# Mutating a nanobody against a DUF2442 protein

The target is a DUF2442 domain-containing protein from Acidobacteriota.

Target sequence: MIKIIEARALSPYRLYVKFSDGEEGEIDLSALAGQGVFAAWNDPEFFKRVHISSTGRSLEWGNLIDLCADSLYMSLTGQSPQELFPKLAHEGMRA

Starting nanobody, numbered sequentially along the chain: EVQLVESGGGLVQAGGSLRLSCAASGFPISMANVYWYRQAPGKEREWVAAILSGGSTNYADSVKGRFTISRDNSKNTVYLQMNSLKPEDTAVYYCNVLRLLPNGGAENYWGQGTQVTVSS

Backbone model:
Amino acid sequence: MIKIIEARALSPYRLYVKFSDGEEGEIDLSALAGQGVFAAWNDPEFFKRVHISSTGRSLEWGNLIDLCADSLYMSLTGQSPQELFPKLAHEGMRA
Amino acid sequence: EVQLVESGGGLVQAGGSLRLSCAASGFPISMANVYWYRQAPGKEREWVAAILSGGSTNYADSVKGRFTISRDNSKNTVYLQMNSLKPEDTAVYYCNVLRLLPNGGAENYWGQGTQVTVSS
Repeated sequence: MIKIIEARALSPYRLYVKFSDGEEGEIDLSALAGQGVFAAWNDPEFFKRVHISSTGRSLEWGNLIDLCADSLYMSLTGQSPQELFPKLAHEGMRA
Repeated sequence: EVQLVESGGGLVQAGGSLRLSCAASGFPISMANVYWYRQAPGKEREWVAAILSGGSTNYADSVKGRFTISRDNSKNTVYLQMNSLKPEDTAVYYCNVLRLLPNGGAENYWGQGTQVTVSS
């Protein structure tokens, strides 16, 4: 199971992340910014307070925003859910 | 194509219950943050409940203890169980899904809403 082992805010809506398998890089979250609960990121001090959850399975901002490790990994690497989870029943991908 | 369909709204007496559904197609709901919002006439849309991709749930203070959000991955659906309804819960309820895409993009989808009316 992939975990996040490092994360930090670089600039408004950009993160550096590193995963337990050695993948690392920058992720641009600007597409989410300003929408719904993500409007909280308009305060750059709030965006900077990102932290890794206790399980390493998500990044969290306060109580209303997370991004799961698998979603961040797909964003970084370009992999689709089918490529990342070949057994679609494993995580309940099927509707 | 991604679609969100809310259902389960209606007219109910104060103290009653309703269960709202947000059925998603085109992506796995388990990898997304799902939020319920509501908007009463003449008011701003307000957040009500969240089920985060990591499984944590959170609620606005005004609904805490009365509303329960849950997810059924086999049906790709998120539910909002609303108990002990009050007239001030009257609103159009929207589900909102946010997800990251492969290659760095993101999507923010809103359903069309389902009306909840609580009469006293």

All structures and binding outcomes here are computed, not measured.

## Variant 1: G54Q and N58F

For G54Q with N58F, the model expects binding to hold about steady. In the binder's CDR2, Gly54's backbone hydrogen bond to target Asp66 disappears with glutamine. Phe58 gives up asparagine's bond to the target's Asn63 backbone but extends its packing to Leu64. Added contact may offset the lost bonds, and the starting design remains the running best.

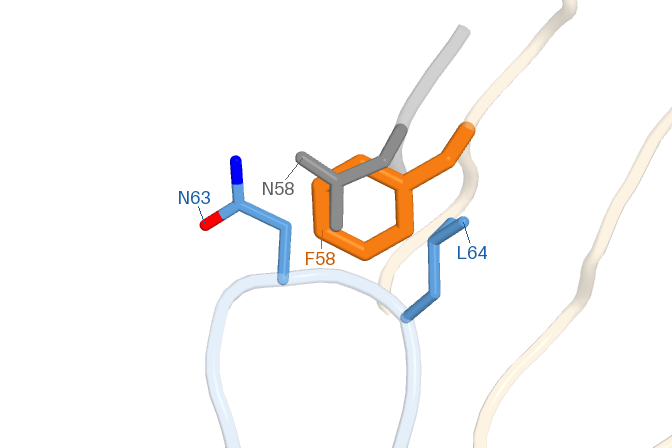
N58F, with the old side chain in gray, the new one in orange, and target Asn63 and Leu64 in blue. In every panel, a dashed line is a polar contact in that particular model; the text goes by what most predictions agree on, which may be fewer bonds.

## Variant 2: P28V and N103G

Relative to the running best, P28V and N103G make a better predicted binder. Val28 loses proline's packing against target Met93 and only grazes Leu88. In CDR3, Asn103 hardly reached the target, whereas Gly103 forms a backbone-to-backbone hydrogen bond with its Ser75. The pose shifts, and binder Leu101 also bonds to that serine. Glycine's flexibility may help the loop settle, though neither mutation is tested alone. Both carry forward.

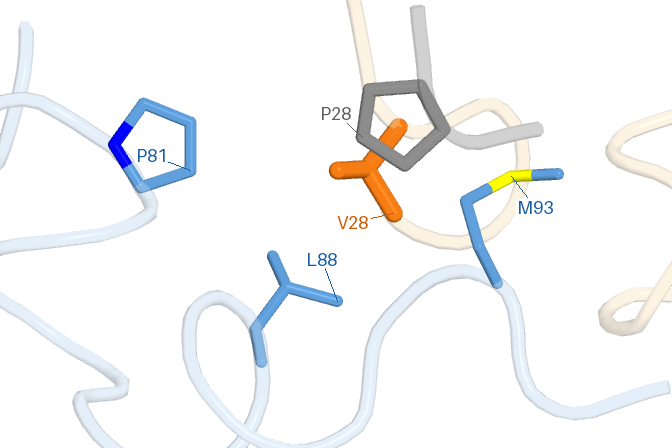
P28V beside target Pro81, Leu88 and Met93.

## Variant 3: Y35W and S53R

Introducing Y35W and S53R is predicted to lower binding sharply. Binder Tyr35 had rested against target Val37 and Phe38 and bonded to the Leu64 backbone, while binder Ser53 bonded to target Asp66. The variant cannot be placed reliably and is dropped. Tryptophan's extra bulk and missing hydroxyl are one possible cause.

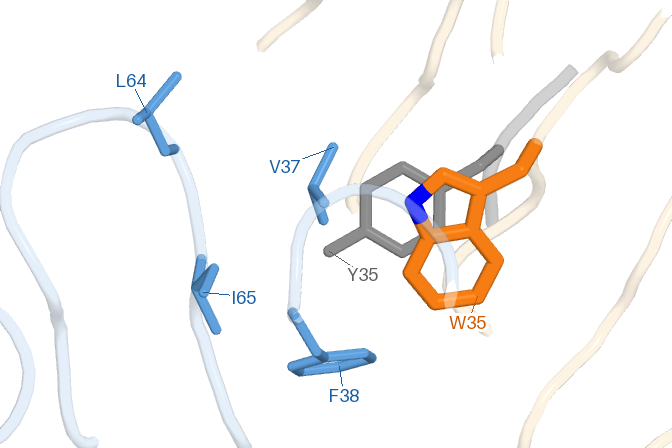
Y35W among target Val37, Phe38, Leu64 and Ile65.

## Variant 4: M31F and G104N

In our computational screen, M31F with G104N is predicted to weaken binding. Phe31 keeps methionine's contacts with target Ser71, Met74 and Phe85 and adds Cys68. Asn104 still bonds to target Ser75 but loses glycine's backbone link to Asp28, and binder Asn33 loosens its hold on target Asp66. These losses may outweigh the new packing, and neither mutation is kept.

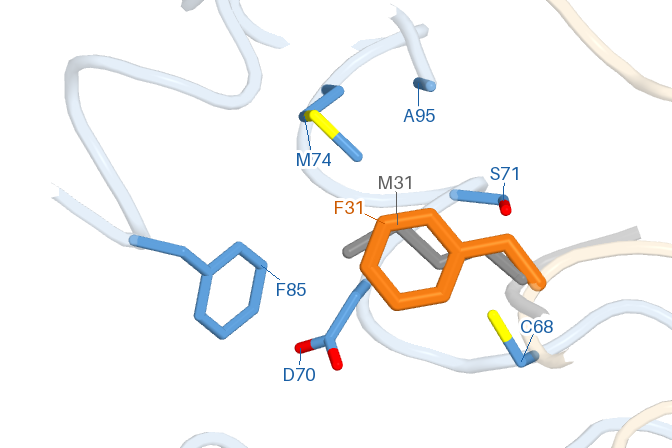
M31F near target Cys68, Ser71, Met74 and Phe85.

## Variant 5: M31N and E107M

For M31N with E107M, the model expects binding to fall steeply. Binder Met31 nestled against target Met74 and Phe85, but the shorter, polar asparagine makes only glancing contacts. Glu107 merely brushed target Leu32, and Met107 finds no lasting partner. Lost hydrophobic packing at position 31 seems the likelier cause. The running best stands.

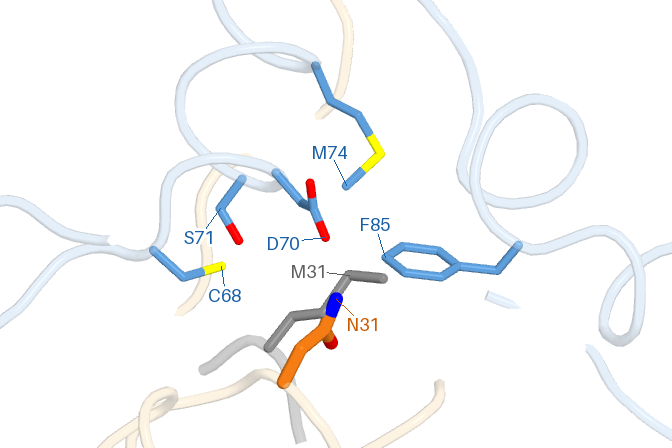
M31N near target Ser71, Met74 and Phe85.

## Variant 6: S53R and L101I

Relative to the running best, S53R and L101I give a roughly equivalent predicted binder, so neither is adopted. Arg53 replaces serine's hydrogen bonds to target Asp66 with a salt bridge and leans on Cys68, although some packing elsewhere is lost. Ile101 preserves leucine's backbone bond to target Ser75. Arginine being tolerated here suggests that Y35W was the main problem in variant 3.

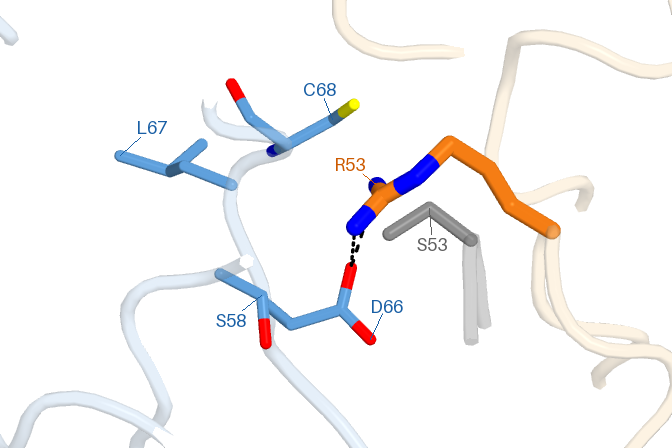
S53R beside target Asp66, Leu67 and Cys68.

## Variant 7: M31F, G104D and A106Y

Introducing M31F, G104D and A106Y is expected to lower binding greatly, and no dependable pose emerges. Binder Met31 had packed against target Met74 and Phe85, and binder Ala106 against target Leu29 and Leu32. Gly104 had bonded to target Asp28 and Ser75, so an aspartate there might repel Asp28, while tyrosine might crowd the leucines. All three mutations are discarded.

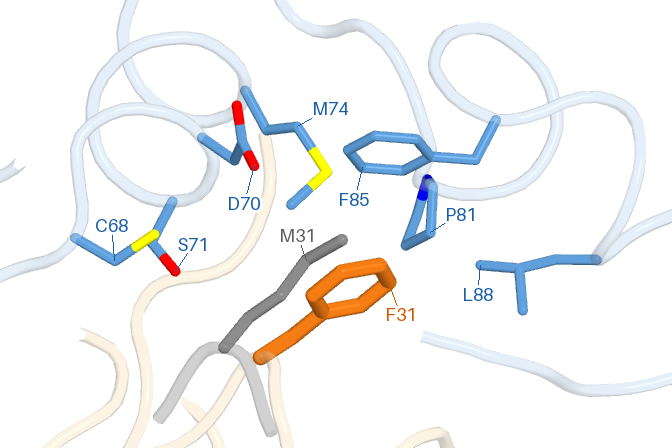
M31F with target Met74, Pro81, Phe85 and Leu88.

## Variant 8: N33R and Y35R

Our screen predicts much weaker binding for N33R with Y35R, leaving the running best unchanged. Binder Asn33 had bonded to both the backbone and side chain of target Asp66. Arginine might seem a natural partner for that acid, but the variant has no trustworthy pose. Two long, charged side chains may fit poorly, especially where Tyr35 met the target's hydrophobic Val37 and Phe38.

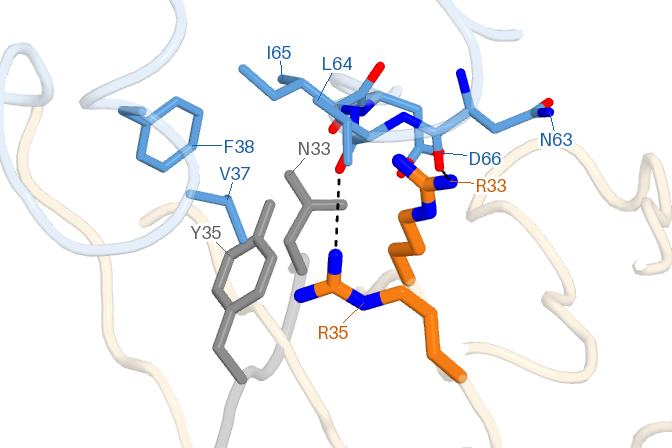
N33R and Y35R with target Val37, Phe38, Leu64 and Asp66.

## Variant 9: N33K and L100M

For N33K with L100M, the model expects a large drop in binding, and the pair is set aside. Lysine replaces the asparagine bonded to target Asp66, and methionine replaces a leucine lying against target Leu67, Ser71 and Leu72. The new contacts are too uncertain to read. A long, positive side chain at binder position 33 is again a suspect, though never tested alone.

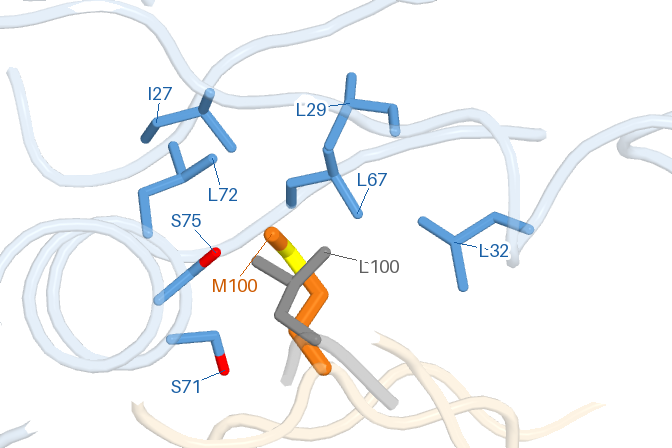
L100M among target Leu29, Leu67, Ser71 and Leu72.

## Variant 10: Y35K, L52I and G104S

Relative to the running best, Y35K, L52I and G104S make a far poorer predicted binder with no reliable placement, and none is retained. Binder Leu52 had packed against target Leu64 and Asp66, and isoleucine is a modest change. Removing Tyr35's ring from target Val37 and Phe38, or stiffening the loop where Gly104 met target Asp28 and Ser75, could matter more.

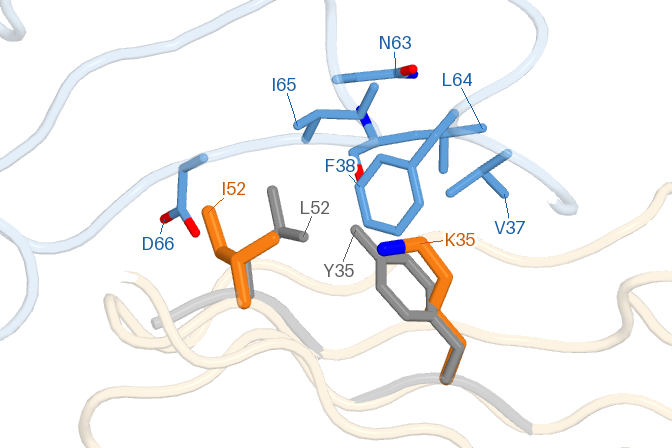
L52I and Y35K, overlaid on the earlier pose, with target Val37, Phe38, Leu64 and Asp66.

## Variant 11: V28P, N33E and L100N

Introducing V28P, N33E and L100N is predicted to raise binding, and the pose shifts. The restored Pro28 packs against target Pro81 and Leu88, where valine made little contact, and neighboring Phe27 gains target Met74 and Pro81. Glu33 abandons asparagine's bonds to target Asp66 and lies against Phe38.

Asn100 leaves leucine's former partners, hydrogen bonding to the target's Ser75 and Asp28 backbone while touching its Leu29 and Leu32. Binder Tyr35 also switches its bond, from the backbone of target Leu64 to that of Gln35. The gain may come from this rearrangement as a whole, and all three mutations enter the running best.

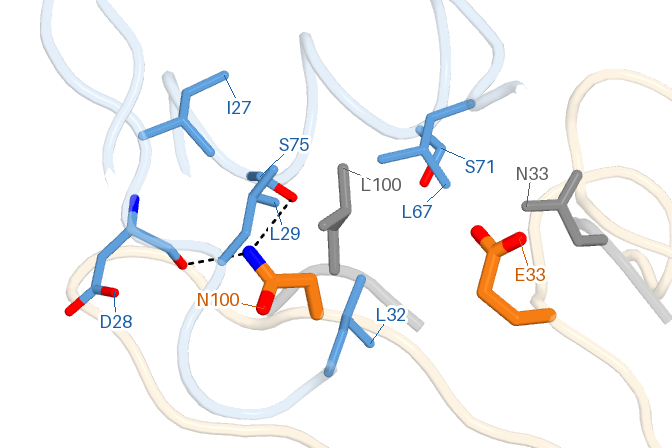
L100N and N33E with target Asp28, Leu29, Leu32, Leu67 and Ser75.

## Variant 12: N100L, G103R and A106Y

In our screen, N100L, G103R and A106Y are predicted to weaken binding severely. Leu100 touches target Leu32 and Ser75 but cannot make asparagine's side-chain hydrogen bonds. Arg103 gains a backbone bond to target Ser75, and Tyr106 meets target Ala31 as alanine did. The missing bonds at position 100, along with binder Phe27's lost packing, plausibly explain the decline. The variant is dropped.

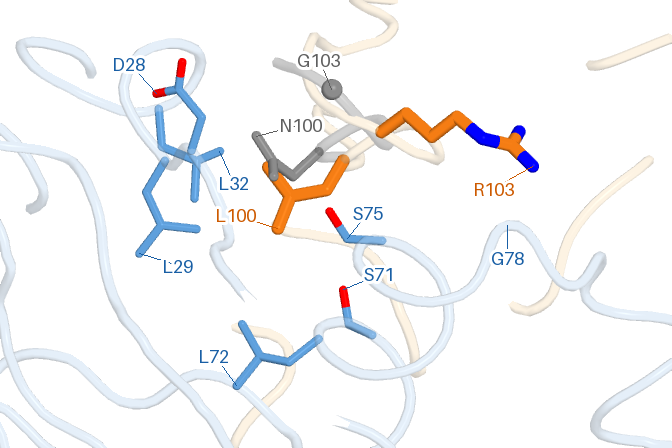
N100L and G103R near target Asp28, Leu32, Ser75 and Gly78.

## Variant 13: S53G and L98I

For S53G with L98I, the model expects binding to fall sharply and finds no convincing pose. In the running best, which stays, Ser53 packs against target Cys68 and bonds to its backbone, while Leu98 rests on target Leu32. Glycine removes the hydroxyl and isoleucine branches closer to the backbone, so either could spoil the fit.

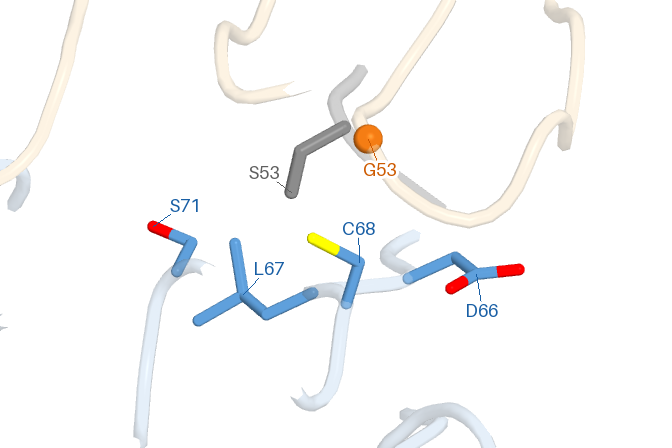
S53G beside target Asp66, Leu67, Cys68 and Ser71.

## Variant 14: L98Q and G104Y

Relative to the running best, L98Q and G104Y yield a much poorer predicted binder, and neither carries forward. Glutamine puts a polar group where Leu98 met target Leu32, and tyrosine adds bulk where Gly104 only skimmed target Asp28. With the pose unresolved, lost hydrophobic contact and loop strain both remain guesses.

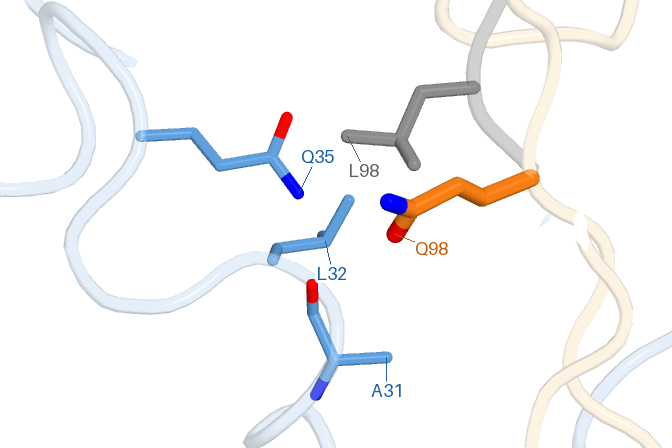
L98Q near target Ala31, Leu32 and Gln35.

## Variant 15: S53D and G104P

Introducing S53D and G104P is expected to reduce binding greatly, with no credible pose to inspect. Aspartate replaces the serine bonded to target Cys68 and may bring negative charge too near target Asp66. Gly104 had little direct contact, but proline could forbid a bend that CDR3 needs. Both mutations are discarded.

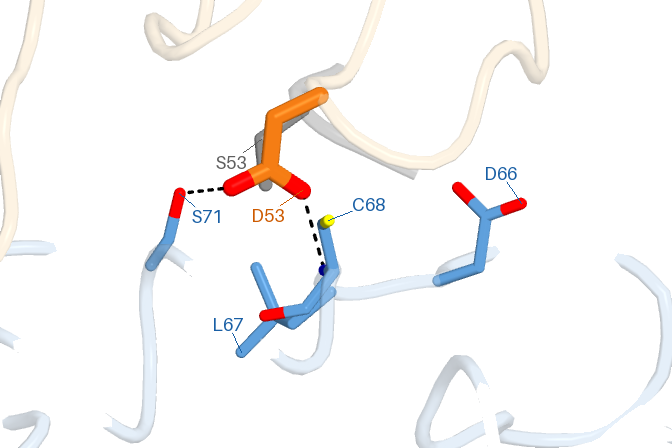
S53D beside target Asp66, Cys68 and Ser71.

## Variant 16: N58Q and G105N

In our screen, N58Q with G105N is predicted to strengthen binding. The longer Gln58 keeps asparagine's contact with target Val37, adds packing against Leu64, and moves its hydrogen bond from the Leu64 backbone to that of Asn63. Binder position 105 only brushes target Ala31 before and after, though binder Asn100 gains a backbone bond to target Ser75. Glutamine's reach is the more visible explanation, but Asn105 might help shape CDR3. This becomes the running best.

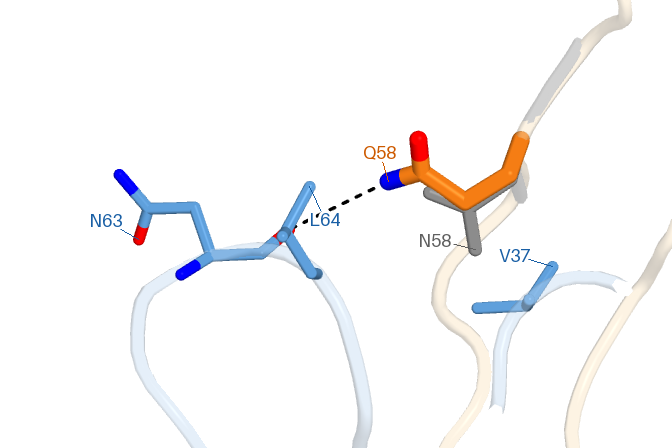
N58Q with target Val37, Asn63 and Leu64.

## Variant 17: L101S and G104F

For L101S with G104F, the model expects a steep fall in binding. Leu101 and Gly104 touched the target only lightly, around its Asp28, and their replacements make no consistent contact. Farther away, binder Phe27 and Pro28 lose target Pro81, and binder Met31 loses target Phe85. This suggests that altering CDR3 can unseat CDR1. Neither mutation is kept.

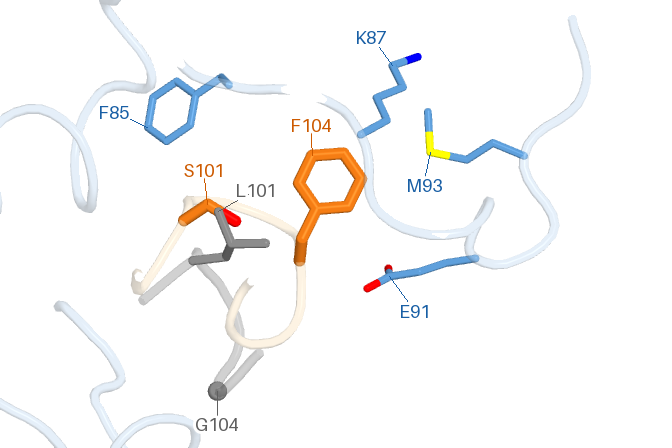
G104F and L101S, with the old binder overlaid on the new pose, near target Phe85, Lys87, Glu91 and Met93.

## Variant 18: F27Y, S53T and N105W

Relative to the running best, F27Y, S53T and N105W make a poorer predicted binder and are not adopted. Tyr27 keeps target Pro81 but loses Met74. Thr53 retains serine's contacts with target Cys68 and adds Ser71, while Trp105, like asparagine, scarcely reaches target Ala31. The lost aromatic packing may contribute, as may the loss of binder Asn100's backbone bond to target Ser75.

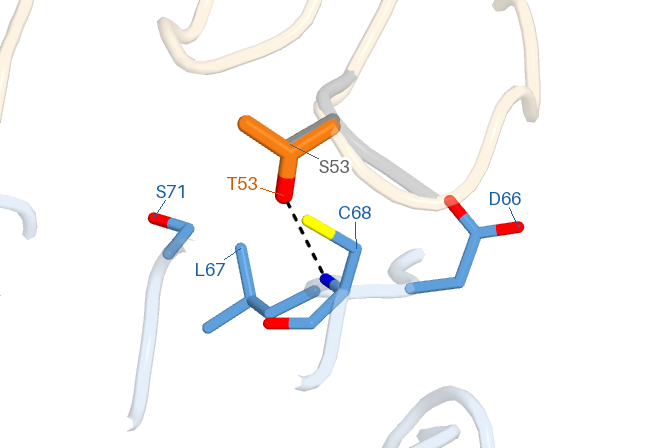
S53T beside target Asp66, Leu67, Cys68 and Ser71.

## What this target wants

The overall best is variant 16, which carries N33E, N58Q, L100N, N103G and G105N and is predicted to bind far better than the start, in a confidently modelled pose.

Final sequence: EVQLVESGGGLVQAGGSLRLSCAASGFPISMAEVYWYRQAPGKEREWVAAILSGGSTQYADSVKGRFTISRDNSKNTVYLQMNSLKPEDTAVYYCNVLRNLPGGNAENYWGQGTQVTVSS

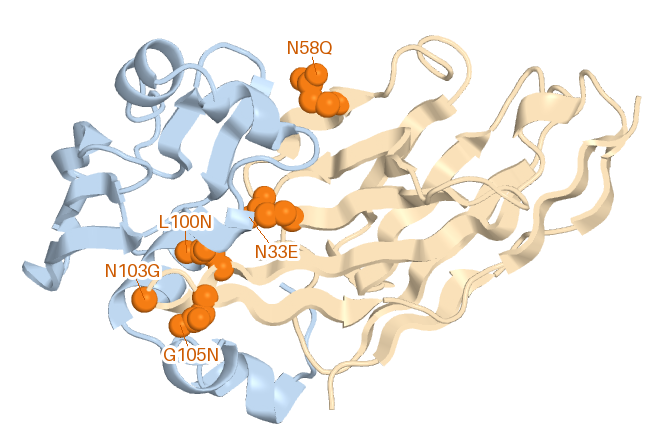
The final complex, with the target in pale blue, the binder in pale orange and side chains that differ from the start as orange spheres.

In CDR1, the predictions favor hydrophobic Phe27, Pro28 and Met31 against the target patch of Met74, Pro81 and Phe85. They also favor Tyr35, bonded to the target's Val37 backbone, and accommodate Glu33 against target Phe38 and Leu67.

In CDR2, they favor Leu52 against target Phe38 and Ile65, followed by small hydrogen-bonding residues: Ser53 for the target's Cys68 backbone, and Gly54, Gly55 and Ser56 for its Asp66. A longer amide at position 58 reaches the target's Asn63 backbone while packing against its Val37 and Leu64.

In CDR3, they favor leucine at 98 against target Leu32, asparagine at 100 bridging target Asp28 and Ser75, Pro102 against target Ser75 and Gly78, and glycines at 103 and 104.

The predictions disfavor variants that replace binder Met31, Tyr35, Leu98 or Gly104, put a positive charge at 33, or put tyrosine at 106. Because mutations always come in groups here, each of these single-position preferences is an inference.